# Mutating an antibody Fv against ORF45

Our target is ORF45: MEYRTKDGDVVDDICYRQYGRSDYALQVYELNPGLAEYGPRLPAGLIIQLPEISKPETPELPKISLFD

Our starting Fv, numbered sequentially along each chain: VH: EVQLVESGPALVKPTQTLTLTCSFSGFSLSTSIIDISWIRQPPGKALEWLALIDLSEGSDYITYSSSLKTRLTISKDTSKSQVVLTMTNMDPVDTATYYCARLDHLISPNAPPFDLWGRGTLVTVSS VL: QPVLTQPPSASGTPGQRVTISCSGSSSNSGGYPVSWYQQVPGTAPKLLIYGNSNRPSGVPDRFSGSKSATSASLAISGLQSEDEADYYCAALGGGGGSGHVFGGGTKLTVL

The predicted pose of the binder on its target:
């Protein structure tokens, strides 16, 4: 699923709006190589891929490796 | 062949509205998210970004240069393969070559470059 | 508004290595990925480098890009007379200034 960012977006907040939870943020960074170069607050106009989650289950623990 | 072609008047009088058309061809909108931007360059001066529009069907994403946003309107008609820029209240300082350029998000989803440029069209604003 | 600053000119002799810098203002935009464009006088700009360091097909490998913190750099090794042109960096603007920003350009002279 594709999402065009708004100025000041934070990946955790994007995940919270999309999934009702913020713990998919690592998967977003994994799907979007180079996204971390923009820092925690994103500019407007980026196209990022959001993971498709078929149904809510027990939340996954965050990965210890945030990038790559 | 993949190309962008700018068209519009070569001469505009001060206070008039400029209308420019970017005709695009030779690339698919179904395989990638494509944006079209307008960029201008006064003679002997730097490039200045003006506006951007997402060509995707159903998208209404548009951005304008903050300094010029009150004078600019960008629109698209993908059935005609066209993007249109209007700029109101033209002034002699707006004399420039106007380019349209493509951003292809497939090349770099997070940092798409201006990978394809039209040849430009010179617009002179003079009484 | 976000600003990308380039030296207005650079020069070198054939065979030398020349670098052109691109640095952001103190606000948000200086750390974002940069693209570089070559403009031969009288022609449209041409993409040289995107995402700080990636070369599209057809660009000679003597053109390279790099980035540290808030400054990006275009390097031209083995300088040739046809490299005489204007060079622009560009990036997304941030912090209240949506859209794209070009640097002021650098006129490269080959002596």
């Amino acid at each position: 699923m594709e999402y065009r960012t708004k100025d000041g977006d934070v990946v955790d907040d994007i995940c919270y709006r999309q999934y009702g939870r913020s713990d998919y943020a690592l998967q977003v960074y994994e799907l979007n190589p180079g996204l971390a170069e923009y820092g925690p607050r994103l500019p407007a106009g980026l196209i990022i891929q959001l993971p498709e989650i078929s149904k809510p289950e027990t939340p996954e623990l965050p990965k210890i490796s945030l990038f790559d | 062949e993949v190309q962008l072609v700018e068209s519009g008047p070569a001469l505009v009088k001060p206070t008039q509205t400029l209308t420019l058309t970017c005709s695009f061809s030779g690339f698919s909108l179904s395989t990638s998210i494509i944006d079209i931007s307008w960029i201008r360059q006064p003679p002997g001066k730097a490039l200045e970004w003006l506006a951007l529009i997402d060509l995707s069907e159903g998208s209404d994403y548009i951005t304008y240069s903050s300094s010029l946003k009150t004078r600019l309107t960008i629109s698209k008609d993908t059935s005609k393969s066209q993007v249109v820029l209007t700029m109101t209240n033209m002034d002699p300082v707006d004399t420039a070559t106007y380019y349209c350029a493509r951003l292809d998000h497939l090349i770099s989803p997070n940092a798409p470059p201006f990978d394809l440029w039209g040849r430009g069209t010179l617009v002179t604003v003079s009484s | 508004q976000p600003v990308l600053t380039q030296p207005p000119s650079a020069s070198g002799t054939p065979g030398q290595r020349v670098t052109i810098s691109c640095s952001g203002s103190s606000s948000n935009s200086g750390g974002y990925p940069v693209s570089w464009y070559q403009q031969v006088p009288g022609t449209a700009p041409k993409l040289l480098i995107y995402g700080n360091s990636n070369r599209p097909s057809g660009v000679p490998d003597r053109f390279s890009g790099s980035k540290s913190a808030t400054s990006a750099s275009l390097a031209i090794s083995g300088l040739q007379s046809e490299d005489e042109a204007d060079y622009y960096c560009a990036a997304l603007g941030g912090g209240g200034g949506s859209g794209h920003v070009f640097g002021g350009g650098t006129k490269l002279t080959v002596l």

Every structure and binding effect here comes from a computer model, and none has been measured.

## Trial 1: VH D35W/L52M and VL Y32A

We begin with VH D35W/L52M and VL Y32A, and predicted binding is reduced. Originally, VH D35 forms a salt bridge with target R4, VH L52 grazes that arginine, and VL Y32 rests against target Y38 and P43. The mutant cannot be placed reliably. Losing both a charge partner and an aromatic surface plausibly hurts, and the starting design remains the incumbent.

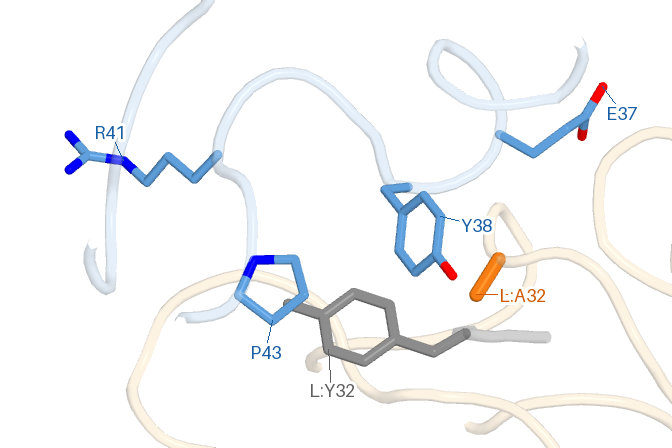
VL Y32A beside target E37, Y38, R41 and P43, with the old side chain gray, the new one orange and target residues blue. Only one of the repeated predictions is pictured each time, with dashes for its possible hydrogen bonds; the text goes by what most predictions agree on, which may be fewer bonds.

## Trial 2: VH N110V and VL P56L/G95S

VH N110V with VL P56L/G95S outperforms the start in silico and becomes the incumbent. The valine keeps the backbone hydrogen bond to target Y38 and adds packing against N32, G34 and L35. Neither new VL side chain makes a steady contact. Nearby, VL L92 reaches target P43 and VL G97 bonds backbone to backbone with target A44, while VL G96 loses its bond to target D7. A nonpolar side chain beside the target's leucine is an attractive explanation, but the mutations are not tested separately.

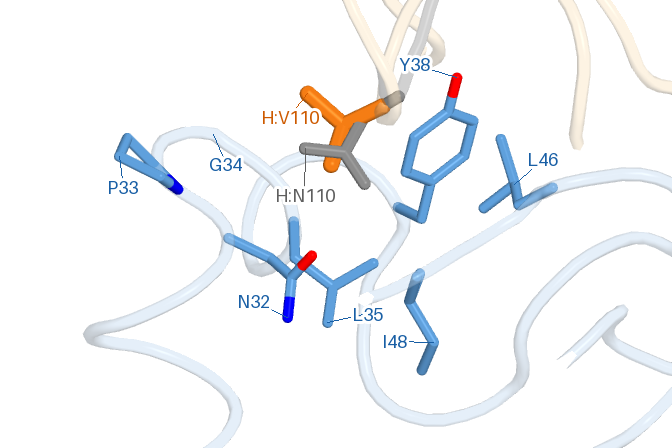
VH N110V with target N32, G34, L35, Y38 and their neighbors.

## Trial 3: VH H105F and VL G96S

Next, VH H105F with VL G96S is computed to be unfavorable. The histidine lies against target I47, and phenylalanine reaches R4 as well, while VH P109 gains a backbone bond to target I47. However, VL S96 loses a faint touch on target D7, VH I33 leaves target E2, and VL G97 releases target A44. Perhaps those losses outweigh the gains.

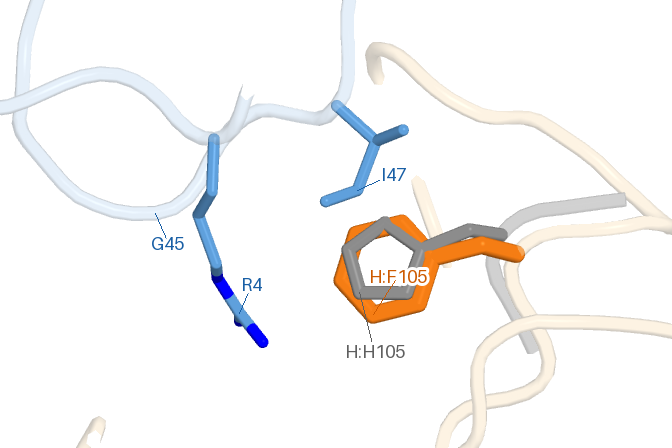
VH H105F near target R4, G45 and I47.

## Trial 4: VH D35N/D54E

With VH D35N/D54E, predicted binding is sharply reduced. Both aspartates form salt bridges with target R4 in the incumbent. Afterward, VH E54 keeps its bridge, but VH N35 offers only a neutral hydrogen bond. Conservative as these mutations look, the missing charge, the longer acid or both may spoil the fit around the arginine.

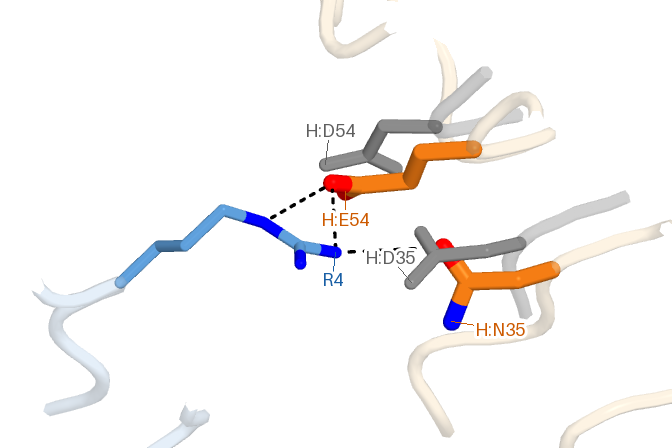
VH D35N/D54E around target R4.

## Trial 5: VH I33Y and VL Y32F/L92Y

VH I33Y with VL Y32F/L92Y is far inferior by the score. Beforehand, VH I33 meets target E2 and I47, while VL Y32 and L92 together cover target Y38, P43 and L46. No dependable pose emerges afterward, so crowding by the new tyrosines and the missing hydroxyl on VL F32 are only possible causes.

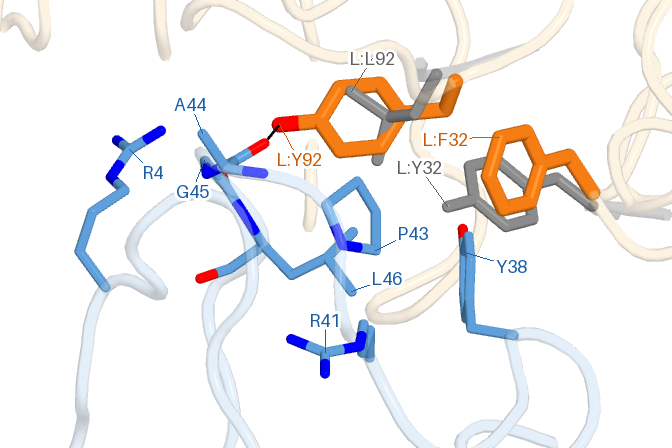
VL Y32F/L92Y with target residues including Y38, P43 and L46.

## Trial 6: VH D35Q/D54W/H105D

The VH D35Q/D54W/H105D mutant underperforms badly in silico. It removes both acids paired with target R4 and puts a charge where histidine lay against the target's hydrophobic I47. Either seems a poor chemical match, although the model finds no trustworthy arrangement to inspect.

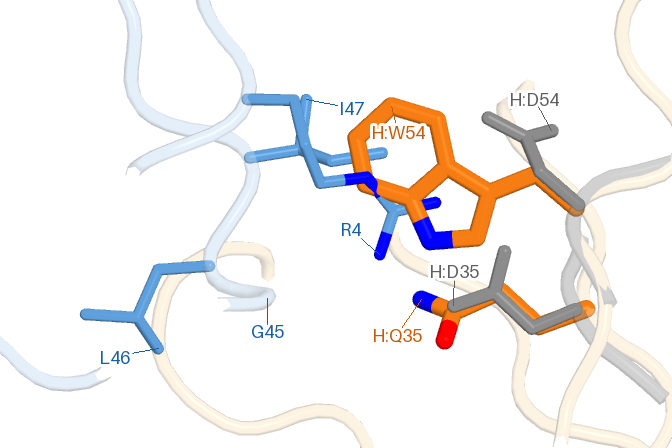
VH D35Q/D54W laid onto the earlier design's pose, with target R4, G45, L46 and I47.

## Trial 7: VH D54Y and VL Y32W

Pairing VH D54Y with VL Y32W reduces predicted binding. The new tyrosine trades a salt bridge with target R4 for contact with I47. The tryptophan retains target Y38 but loses P43, and neighboring VL P33 slips away from target E37. Larger rings apparently fail to repay the interactions they displace.

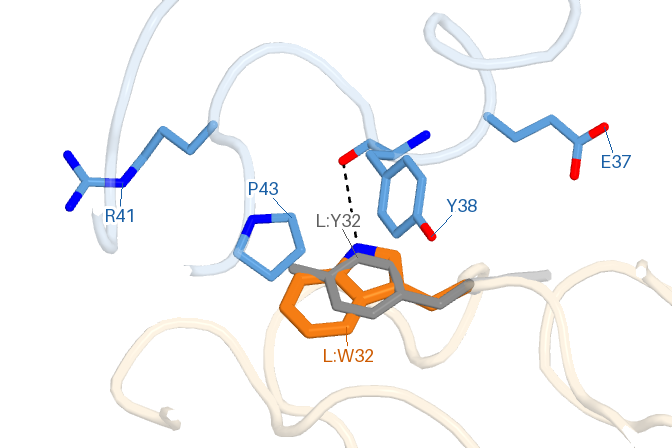
VL Y32W beside target E37, Y38, R41 and P43.

## Trial 8: VH Y61R and VL G97Y

VH Y61R with VL G97Y is computed to be highly unfavorable. In the incumbent, VH Y61 leans on target R4 and hydrogen-bonds to the backbone of G45, while VL G97 bonds to target A44. The mutant's placement is uncertain. An arginine beside target R4 could be repelled, but this trial cannot apportion blame.

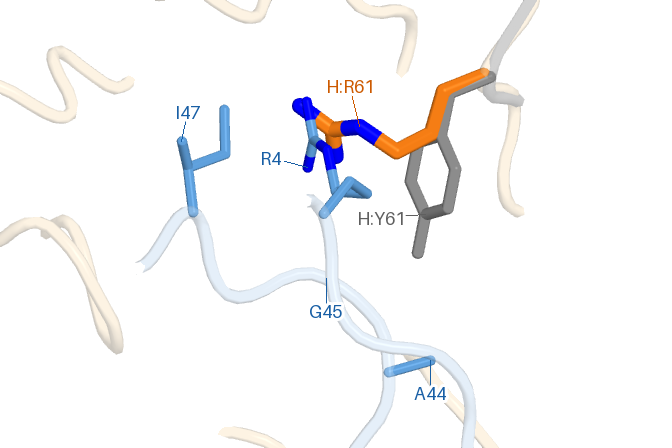
VH Y61R superimposed on the earlier design's pose, with target R4, A44, G45 and I47.

## Trial 9: VH A111W and VL S98I

Now take VH A111W with VL S98I, which is inferior by the score. Where alanine only brushes target Y38, tryptophan spreads across G34, E37 and Y38, and VL Y32 gains a bond to the backbone of target R41. Meanwhile, target A44 loses its light contact with VL S98 and its bond to VL G97. The broader packing brings no net benefit, and the contacts do not clearly say why.

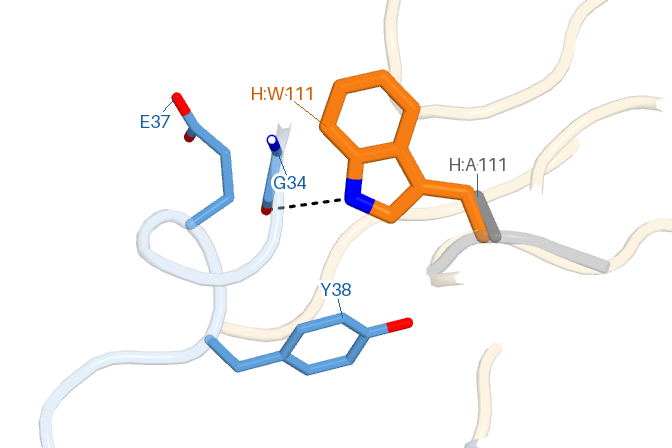
VH A111W with target G34, E37 and Y38.

## Trial 10: VL P33Q/L92I

Predicted binding is greatly reduced by VL P33Q/L92I. The original proline sits against target E37 and Y38, and the leucine against target P43 and L46. Without a reliable mutant pose, we can only suspect that the proline's rigidity or the leucine's shape matters.

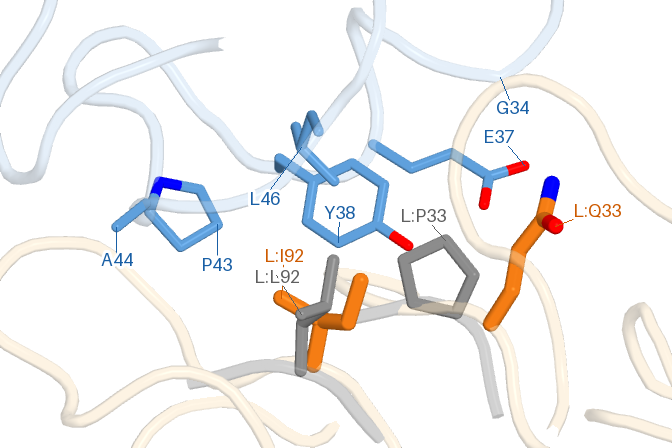
VL P33Q/L92I with target residues including E37, Y38, P43 and L46.

## Trial 11: VL L92W/S98P

VL L92W/S98P underperforms by a wide margin in silico. Tryptophan keeps leucine's contacts with target P43 and L46, adds Y38 and G45, and hydrogen-bonds to the backbone of A44. Proline presses on target A44, which serine only skimmed, but VL G97 loses its bond there. The added contacts do not explain the drop; strain in CDR-L3 might.

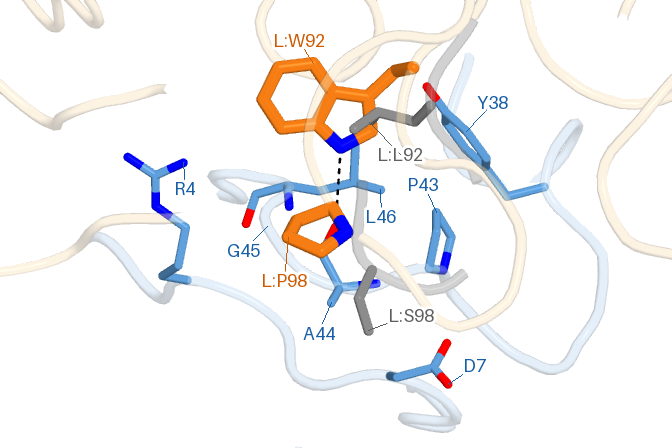
VL L92W/S98P near target Y38, P43, A44, G45 and L46.

## Trial 12: VH D35M and VL P33A/G96A

By the score, VH D35M with VL P33A/G96A is markedly inferior. Methionine cannot replace the salt bridge to target R4, and the alanines supplant a proline touching target E37 and Y38 and a flexible glycine near target D7. The resulting pose is unresolved. Notice that every replacement of VH D35 has fared poorly, though always alongside other mutations.

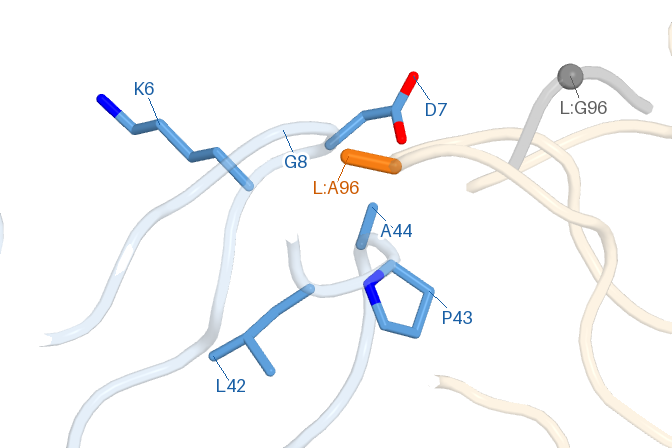
VL G96A laid onto the earlier design's pose, near target D7, P43 and A44.

## Trial 13: VL N52S/G97Y

With VL N52S/G97Y, predicted binding is improved, and we have a new incumbent. VL N52 gives up its hydrogen bond to target E37, VL G97 gives up its bond to target A44, and neither replacement holds a lasting contact. VL G96 regains its backbone bond to target D7, while VH I33 leaves target I47. These contacts hardly explain the gain. Still, the tolerance of VL G97Y here points suspicion at VH Y61R in trial 8.

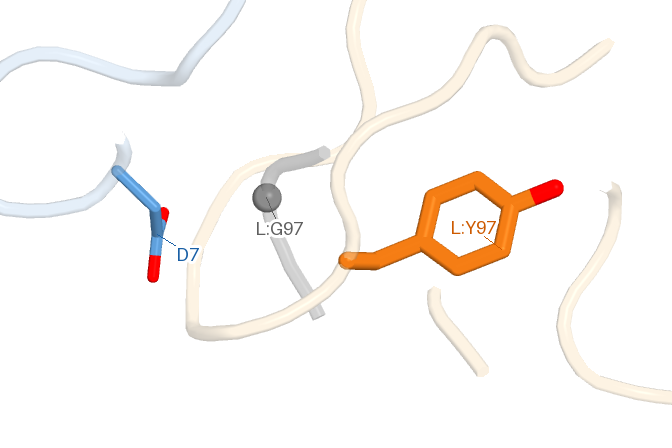
VL G97Y and target D7.

## Trial 14: VH V110I and VL L92A/G96D

The combination of VH V110I and VL L92A/G96D is computed to be strongly unfavorable. Isoleucine keeps the backbone bond but shifts some packing from target N32 to Y38. VL A92 no longer reaches target L46, and VL D96 loses the bond to target D7 while bringing a like charge near it. These changes may outweigh new contacts from VH I33 to target I47 and VL Y32 to target R41.

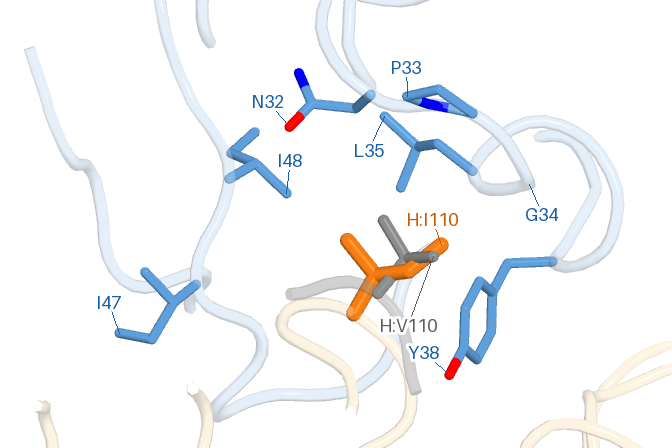
VH V110I with target N32, G34, L35, Y38 and surrounding residues.

## Trial 15: VH L103I/P113G and VL G94S

VH L103I/P113G with VL G94S is superior by the score and takes over as incumbent. Neither VH position engages the target steadily, before or after. VL G94 grazes target D7 and P43, and its replacement only D7. Elsewhere, VH I33 recovers target I47 and VH V110 loses target G34. The benefit may be indirect, perhaps through loop shape.

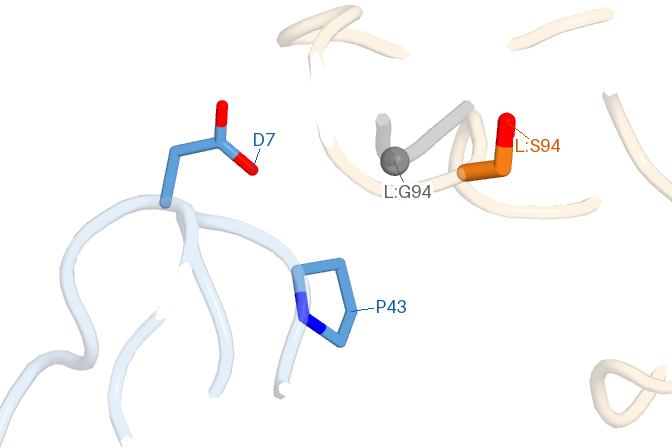
VL G94S near target D7 and P43.

## Trial 16: VH D54S and VL S95D

VH D54S with VL S95D leaves predicted binding essentially unchanged, so the incumbent stays. Serine replaces the salt bridge to target R4 with a hydrogen bond, and VL D95 loses a marginal contact with target D7. A small polar residue may therefore suffice at VH 54, whereas variants carrying glutamate, tryptophan or tyrosine there all lose ground.

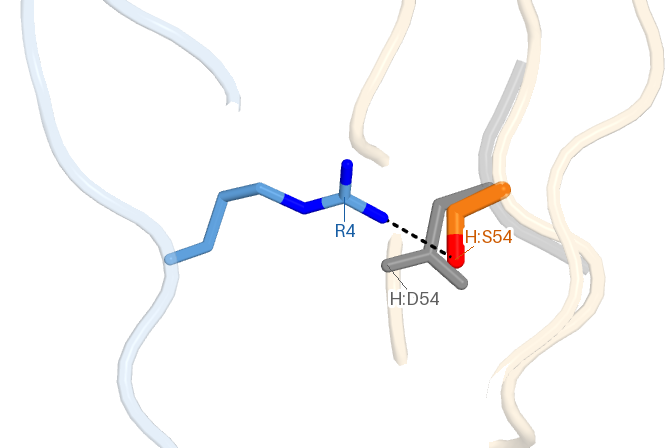
VH D54S beside target R4.

## What ORF45 wants from a binder

The best design comes from trial 15 and far outperforms the start in silico, with a confidently predicted interface. It carries VH L103I/N110V/P113G and VL N52S/P56L/G94S/G95S/G97Y.

Its sequence is: VH: EVQLVESGPALVKPTQTLTLTCSFSGFSLSTSIIDISWIRQPPGKALEWLALIDLSEGSDYITYSSSLKTRLTISKDTSKSQVVLTMTNMDPVDTATYYCARIDHLISPVAPGFDLWGRGTLVTVSS VL: QPVLTQPPSASGTPGQRVTISCSGSSSNSGGYPVSWYQQVPGTAPKLLIYGSSNRLSGVPDRFSGSKSATSASLAISGLQSEDEADYYCAALGSSGYSGHVFGGGTKLTVL

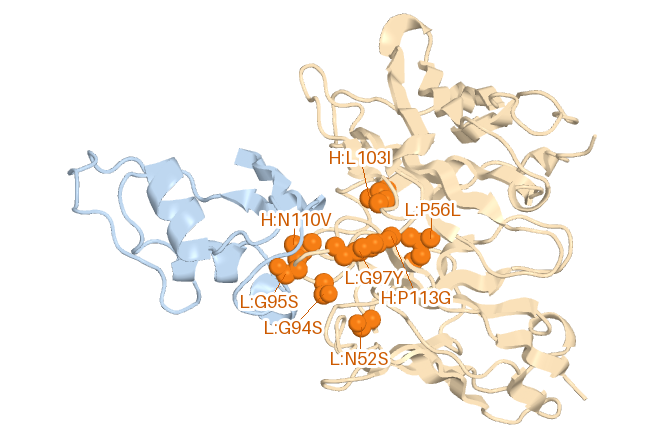
The final complex, with ORF45 pale blue, the Fv pale orange and side chains that differ from the start as orange spheres.

The predictions favor surrounding target R4 with an aspartate at VH 35, a short acidic or polar residue at VH 54, and a tyrosine at VH 61 that also bonds to target G45. Alongside, VH I33 and H105 cover target I47.

They also favor moderately sized packing residues: VH V110 against target N32 and L35, VL Y32 and P33 around target Y38, and VL L92 across target P43 and L46. Glycine at VL 96 offers its backbone to target D7.

Because the mutations come in groups, each preference is an inference. With that caution, the predictions argue against neutralizing VH D35, placing like charges near target R4 or D7, reshaping VL L92, or adding bulky aromatics merely to gain contact.